User: The target is a bacterial DUF4357 domain-containing protein.
Target sequence: MLQEFIGNARLLVNTLGYKSFDTLEESSVGQQDEPTCFFIKTAKGADARGLVVADGFAVLKGSAIAASVVPSMAKSLSRLRDSLFEKGIVDAEFHFVKDHIFTSPSLAASVVLGRNANGRAVWKTAGNRALRDVEEDGLA
Starting minibinder: SPSPAARRVIRDNTYDYLEFYQFFRQNHGPDMGRDYLRNMRRKSRRFLRLMEQTGNEENAAQAWEDFLAAGEAEEDDDDDDEEDDLAFFRQFL

A model of the two together, with the target as the first chain:
């Protein structure tokens, strides 16, 4: 309880840009730079930012999903996109109004692109490195 | 003869597709799980046939993404046998 509360409170105390709620744990693991941000940007209106998190892949507030979807998109995926609008997670202008965690990078990418997508291939850093390549470097 | 590179692409994605199947089944109902699985089996089969016919082994992962981005409508000619769809993906595990 107190540890969790202190974790949340340290966000208020640490006013710098990439302060993390596990600052003490970062000391024990070593100092980390800002978390790697991944991007999807397309001519069809997708313009999203995301982070790998412990329980999946977070798409950040302000990210845009594609307004149109491919004809062959699964009804299940269409239903998921519709549910995000119904819950107010994505607004009428196709933007995330708050950070949202998907269970995987591929699910996040599929929602953002309006089609099935391999998230490890399509999420890219500012340096145009695919998520797969970043993760493999970390494992090497 | 099947394209080894295209088969590797489908194998590399199979765990994601099975995970999505379970996610949709649990959160949106059995029909949505079956819909997702059938949708991805149809795409995977069509991609494998396309890659076999072209013989192109280069950049198969990018070819898969390009295939998905094209997103052409598919004919609704398969039955809804969920076990057949599962068996299709099990071959890659």
């Amino acid at each position: 309880m107190l540890q969790e509360f202190i974790g949340n409170a340290r966000l208020l105390v640490n006013t710098l840009g990439y302060k993390s709620f596990d600052t003490l744990e970062e000391s024990s693991v070593g100092q980390q730079d800002e978390p790697t941000c991944f991007f999807i940007k397309t001519a069809k209106g997708a313009d999203a930012r995301g982070l790998v998190v412990a329980d999946g892949f977070a798409v950040l507030k302000g990210s845009a999903i594609a307004a149109s979807v491919v004809p062959s998109m699964a009804k299940s995926l269409s239903r998921l996109r519709d549910s995000l609008f119904e819950k107010g997670i994505v607004d009428a202008e196709f933007h995330f109004v708050k950070d949202h965690i998907f269970t995987s990078p591929s699910l996040a990418a599929s929602v953002v692109l309006g089609r099935n997508a391999n998230g490890r291939a399509v999420w890219k850093t500012a340096g145009n490195r695919a998520l797969r390549d970043v993760e493999e470097d970390g494992l090497a | 003869s099947p394209s080894p590179a295209a088969r590797r692409v489908i194998r590399d994605n199979t765990y994601d597709y099975l995970e999505f199947y379970q996610f949709f089944r649990q959160n949106h109902g059995p029909d949505m799980g079956r819909d997702y699985l059938r949708n991805m089996r149809r795409k995977s089969r069509r991609f494998l046939r396309l890659m076999e016919q072209t013989g192109n082994e280069e950049n198969a992962a990018q070819a898969w993404e390009d295939f998905l981005a094209a997103g052409e409508a598919e004919e609704d000619d398969d039955d809804d046998d969920e076990e057949d769809d599962l068996a299709f993906f099990r071959q890659f595990l």

Model: All structures and binding changes discussed here are predictions, not measurements.

User: What do N39T and E72Q do to the binder?

Model: They are predicted to weaken binding. N39, in helix 2, hydrogen-bonds to target N116 and the S72 backbone, whereas threonine keeps only the contact with target A74. Loop residue Q72 gains a backbone bond to target S72, apparently too little to compensate.

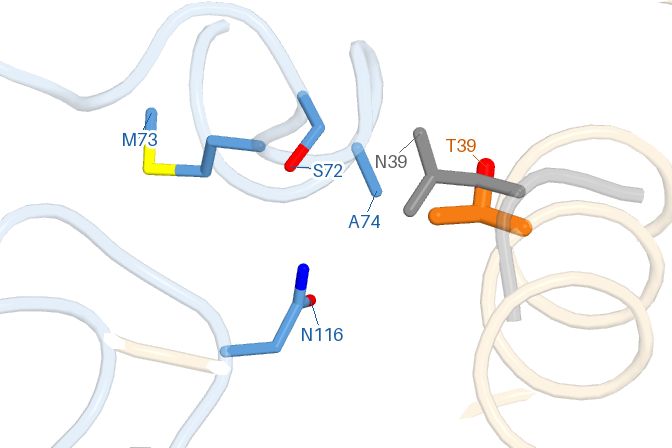
N39T near target S72, A74 and N116, with the old side chain gray, the new orange and target residues blue. Throughout, dashed lines are the polar contacts of just the one model drawn; the discussion ignores those that don't recur across predictions.

User: What about A73P and E74L?

Model: This pair ranks better and becomes the parent sequence. In the loop, P73 rests against target P71, which alanine only grazed, and L74 retains the contact with target S72. Proline may also stiffen the loop, though either replacement could be responsible.

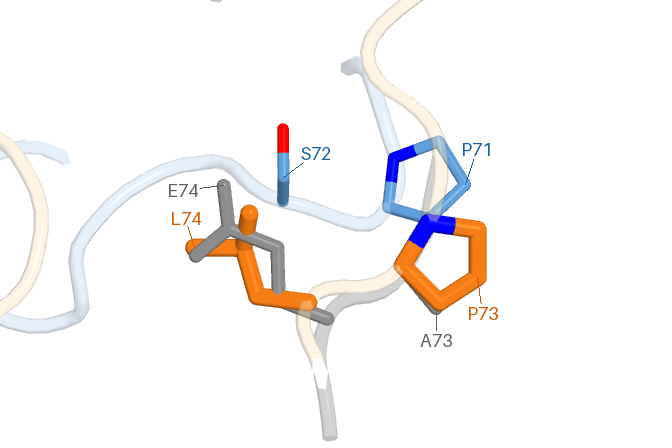
A73P and E74L beside target P71 and S72.

User: And Y17K with D35S?

Model: The variant ranks far worse, with no reliable placement on the target. Y17, in helix 1, hardly reached target N116, but D35, in helix 2, hydrogen-bonded to target S76 and the K75 and S76 backbone. Serine may be too short to substitute.

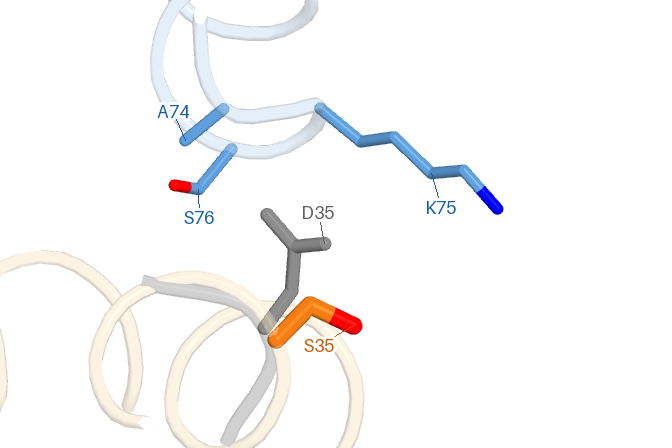
D35S, overlaid on the earlier pose, near target A74, K75 and S76.

User: How do M40Y and L68I fare?

Model: They are computed to be strongly unfavorable. M40 in helix 2 and L68 in helix 3 both lean on target N116. Isoleucine stays in contact, but tyrosine scarcely does, and binder E65 loses its bond to the target N118 backbone. The new shapes may fit poorly.

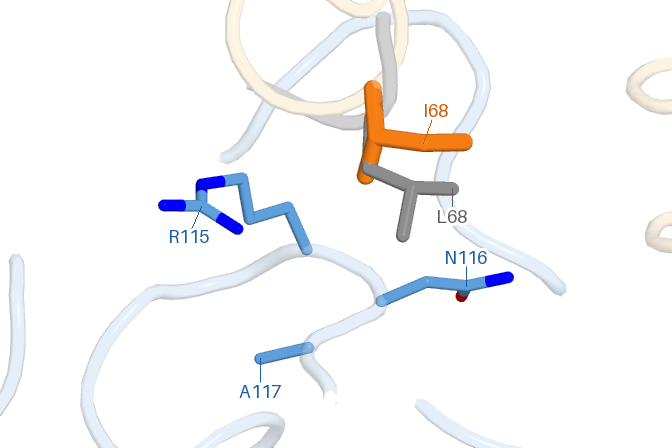
L68I beside target R115, N116 and A117.

User: Suppose the replacements are N39I and L68V?

Model: Predicted binding weakens sharply. Isoleucine still touches target A74 but cannot make asparagine's bond to the S72 backbone. The shorter V68 trades target N116 for R115, and binder D35 loses its backbone partners.

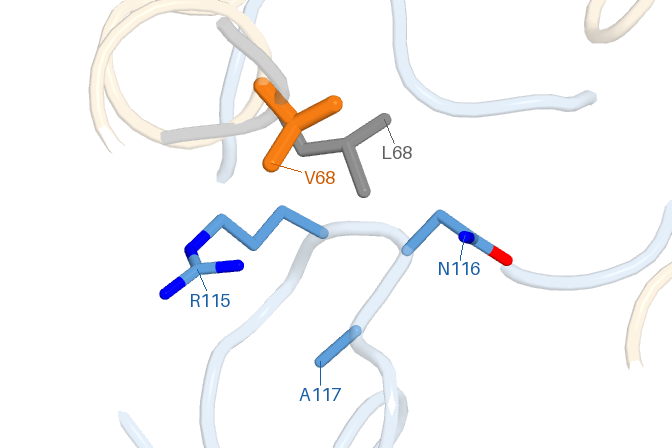
L68V beside target R115, N116 and A117.

User: What happens with F24Y and Y36W?

Model: They rank much worse, and the binder's position becomes uncertain. F24, in helix 1, nestled against target S76, L77 and L80, while Y36, in helix 2, hydrogen-bonded to target N116. An added hydroxyl beside leucines or a larger ring may be hard to accommodate.

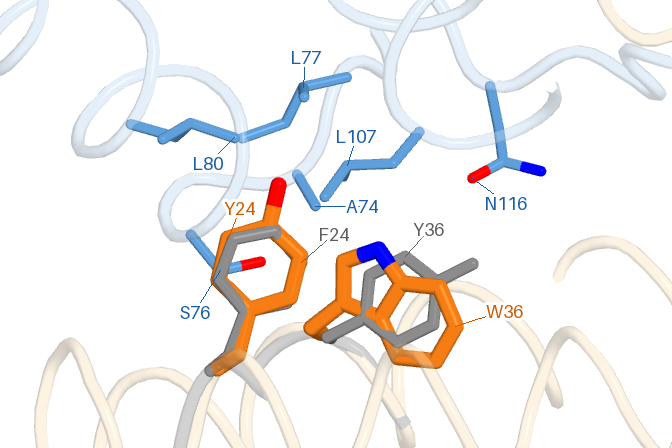
F24Y and Y36W, overlaid on the earlier pose, near target S76, L77, L80 and N116.

User: How about D35S with G71I?

Model: This variant is predicted to bind worse. S35 makes no lasting target contact. In the loop, I71 touches target P71 but gives up glycine's backbone bonds to S72, perhaps because they need a flexible backbone.

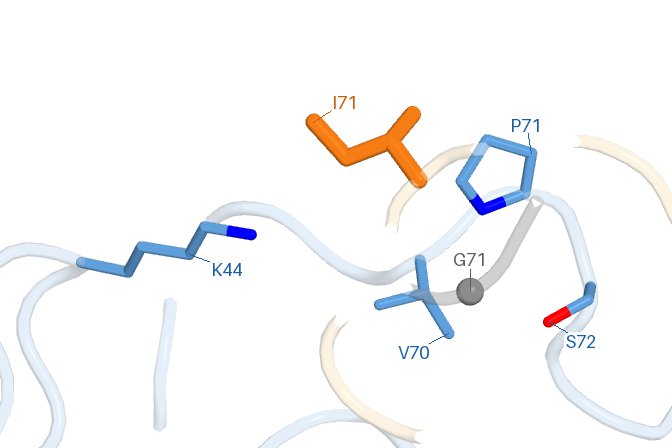
G71I near target V70, P71 and S72.

User: What comes of F23Y and K43A?

Model: They are computed to be unfavorable. In helix 1, Y23 keeps target T103 and L107 but loses L80. In helix 2, alanine removes lysine's contact and backbone hydrogen bond with target S72, plausibly the greater cost.

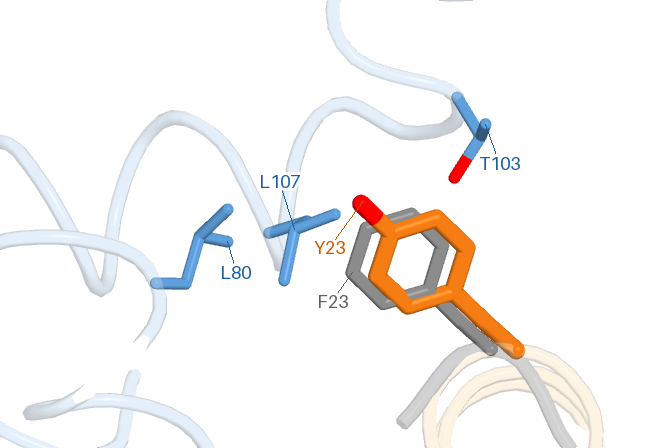
F23Y near target L80, T103 and L107.

User: And M32L with D35E?

Model: These helix 2 replacements are predicted to strengthen binding and join the parent sequence. Methionine touched only target S76, while leucine also reaches K75 and R79. Glutamate preserves aspartate's hydrogen bonds and adds contact with target A74. Broader packing probably helps.

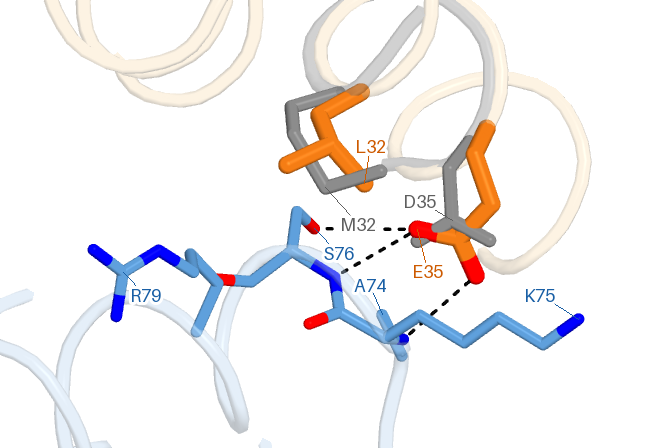
M32L and D35E beside target A74, K75, S76 and R79.

User: What does a round with E35K and A69G give?

Model: It ranks far worse, with no dependable docking arrangement. Lysine cannot accept hydrogen bonds from the target K75 and S76 backbone as glutamate can. Glycine removes the side chain touching target R115 and may loosen helix 3.

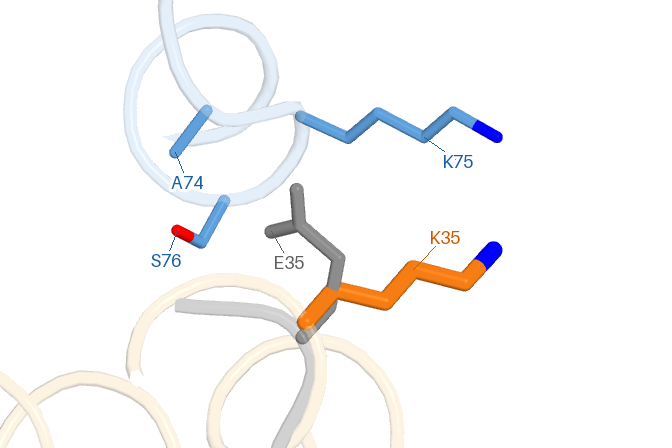
E35K, overlaid on the earlier pose, near target A74, K75 and S76.

User: How do F20I and D80A compare with the parent sequence?

Model: They are predicted to bind better and are carried forward. In helix 1, F20 touched target S106, L107 and S110, while isoleucine touches only L107. Binder F24 gains target L107, Y36 gains L77, and Y17 takes over from N13 in bonding to target N118. Loop position 80 makes no lasting contact either way. Neighbors may settle better, but the contacts leave the cause unclear.

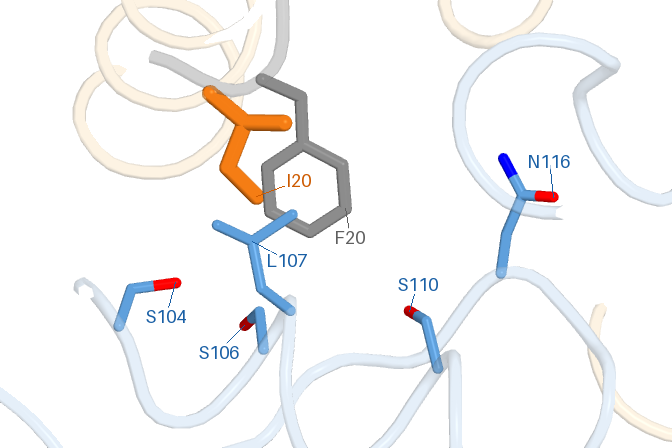
F20I near target S106, L107 and S110.

User: What about N13V with E35K?

Model: Binding is predicted to weaken. Valine, in helix 1, still touches target N118, but K35 merely brushes target S76. Losing glutamate's hydrogen bonds is the likelier cause, and a positive charge beside target K75 may add to it.

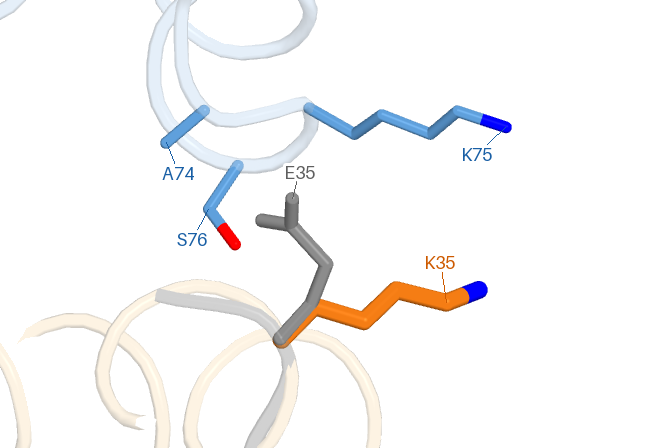
E35K beside target A74, K75 and S76.

User: And Y36D plus L74I?

Model: The pair is computed to be highly unfavorable, leaving the complex poorly defined. L74 only skimmed target S72, whereas Y36 lay against target L77. A short, charged aspartate probably suits that nonpolar neighbor badly.

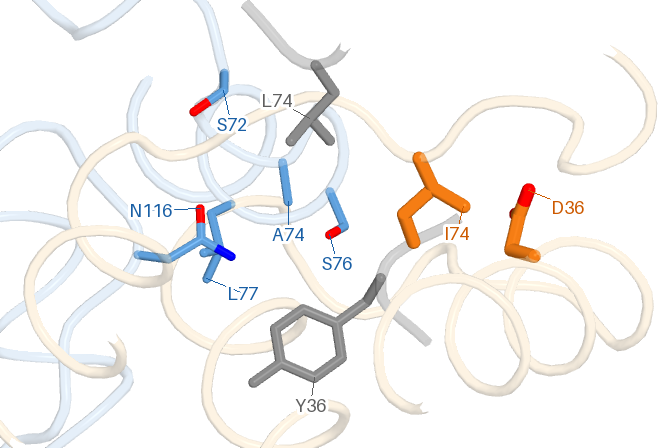
Y36D and L74I, overlaid on the earlier pose, near target S72, L77 and N116.

User: What if Y36I accompanies E65L?

Model: That ranks far worse, again without a trustworthy pose. Isoleucine lacks the ring that met target L77. In helix 3, leucine can make neither glutamate's salt bridge to target R115 nor its hydrogen bond to N118. Either loss could matter.

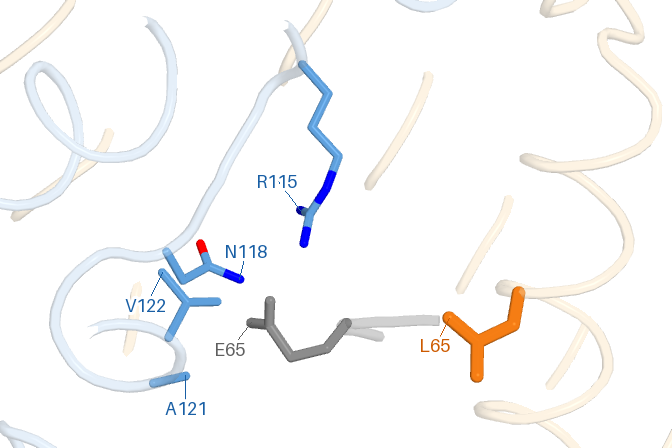
E65L, overlaid on the earlier pose, near target R115, N118 and A121.

User: How does F23Y do with M40L?

Model: The variant is predicted to bind worse. Y23 retains target T103 and L107, but L40 largely lets go of target N116, and binder N39 and K43 lose it too. This points tentatively to the leucine.

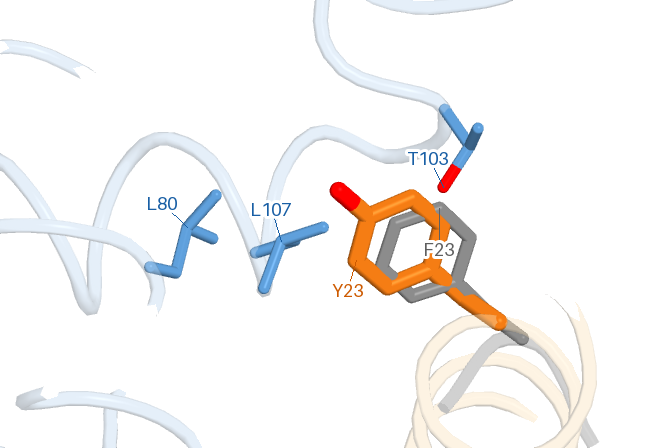
F23Y near target L80, T103 and L107.

User: What is the effect of F24L and E65K?

Model: They are predicted to weaken binding. L24 only grazes target S76, abandoning three leucines the ring touched. K65 forfeits the salt bridge with target R115 and sits near target K124, where like charges probably repel.

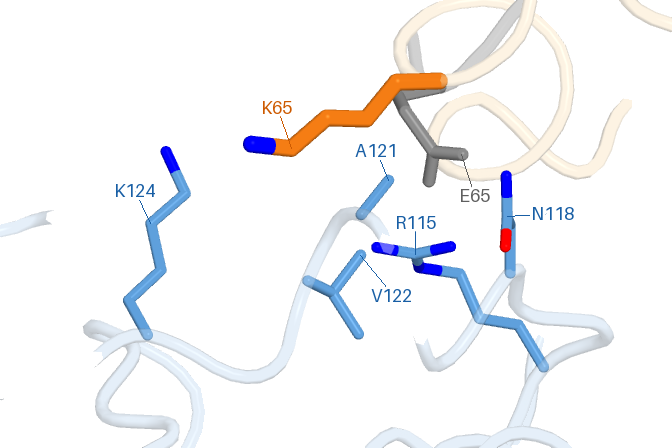
E65K near target R115, N118 and K124.

User: And E35D with A69E?

Model: This round ranks worse. Aspartate keeps the hydrogen bonds but loses target A74. E69 adds salt bridges to target K44 and R115, yet these do not bring a net gain. The contacts don't fully explain the result.

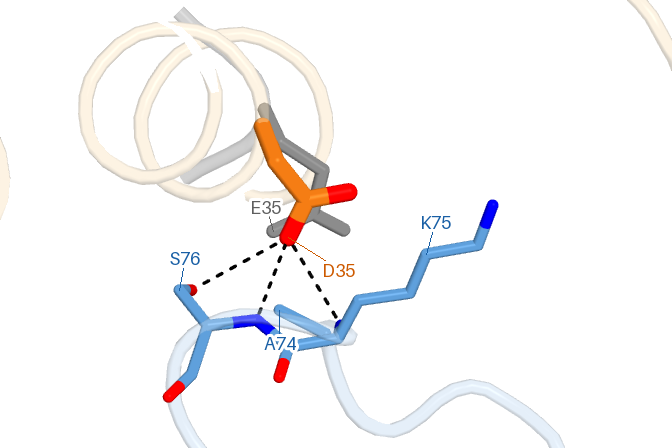
E35D beside target A74, K75 and S76.

User: What do F23W and M40S do?

Model: Predicted binding is essentially unchanged, so the parent sequence stays. Tryptophan covers target T103 and L107 as phenylalanine did, while serine hardly reaches target N116. Methionine's contact may therefore be dispensable, unless the two effects cancel.

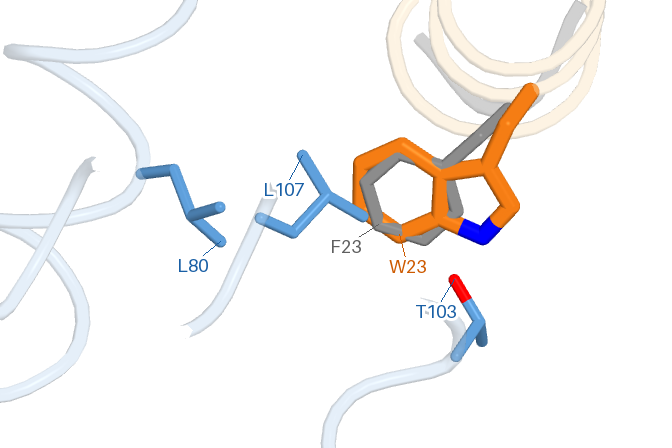
F23W near target L80, T103 and L107.

User: And F23Y with L32N?

Model: They rank about level with the parent sequence, which is kept. Y23 holds the same target contacts, and N32 still touches target S76 while swapping packing against R79 for a hydrogen bond. Both positions seem to tolerate some polarity.

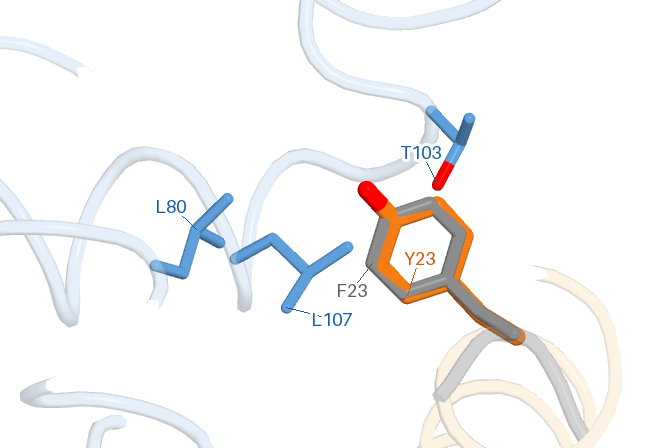
F23Y near target L80, T103 and L107.

User: Which design is best overall, and what does this target want?

Model: The best carries F20I, M32L, D35E, A73P, E74L and D80A, and is predicted to bind far better than the start, with a confidently modelled interface.

Final sequence: SPSPAARRVIRDNTYDYLEIYQFFRQNHGPDLGREYLRNMRRKSRRFLRLMEQTGNEENAAQAWEDFLAAGEPLEDDDDADEEDDLAFFRQFL

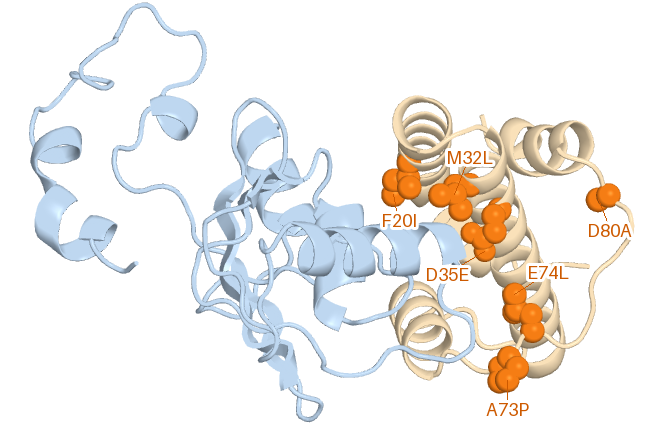
The final complex, with the target pale blue, the binder pale orange and side chains that differ from the start as orange spheres.

Because replacements come in pairs, individual preferences are inferences. The predictions favor nonpolar packing on target L77, L80 and L107, supplied by binder I20, F24, Y36 and an aromatic ring at 23. They also favor well-placed polar groups: E35 at the target K75 and S76 backbone, N39 and K43 at target S72, and E65 at target R115 and N118. Binder L68 rests on target N116, and a loop with G71 and P73 lies along target P71 and S72. Positions 23 and 32 appear the most forgiving.

The predictions argue against lysine at 35 or 65, serine at 35, and beta-branched residues at 39, 68 or 71. Every variant replacing F24 or Y36 also ranks worse, so both rings are best kept.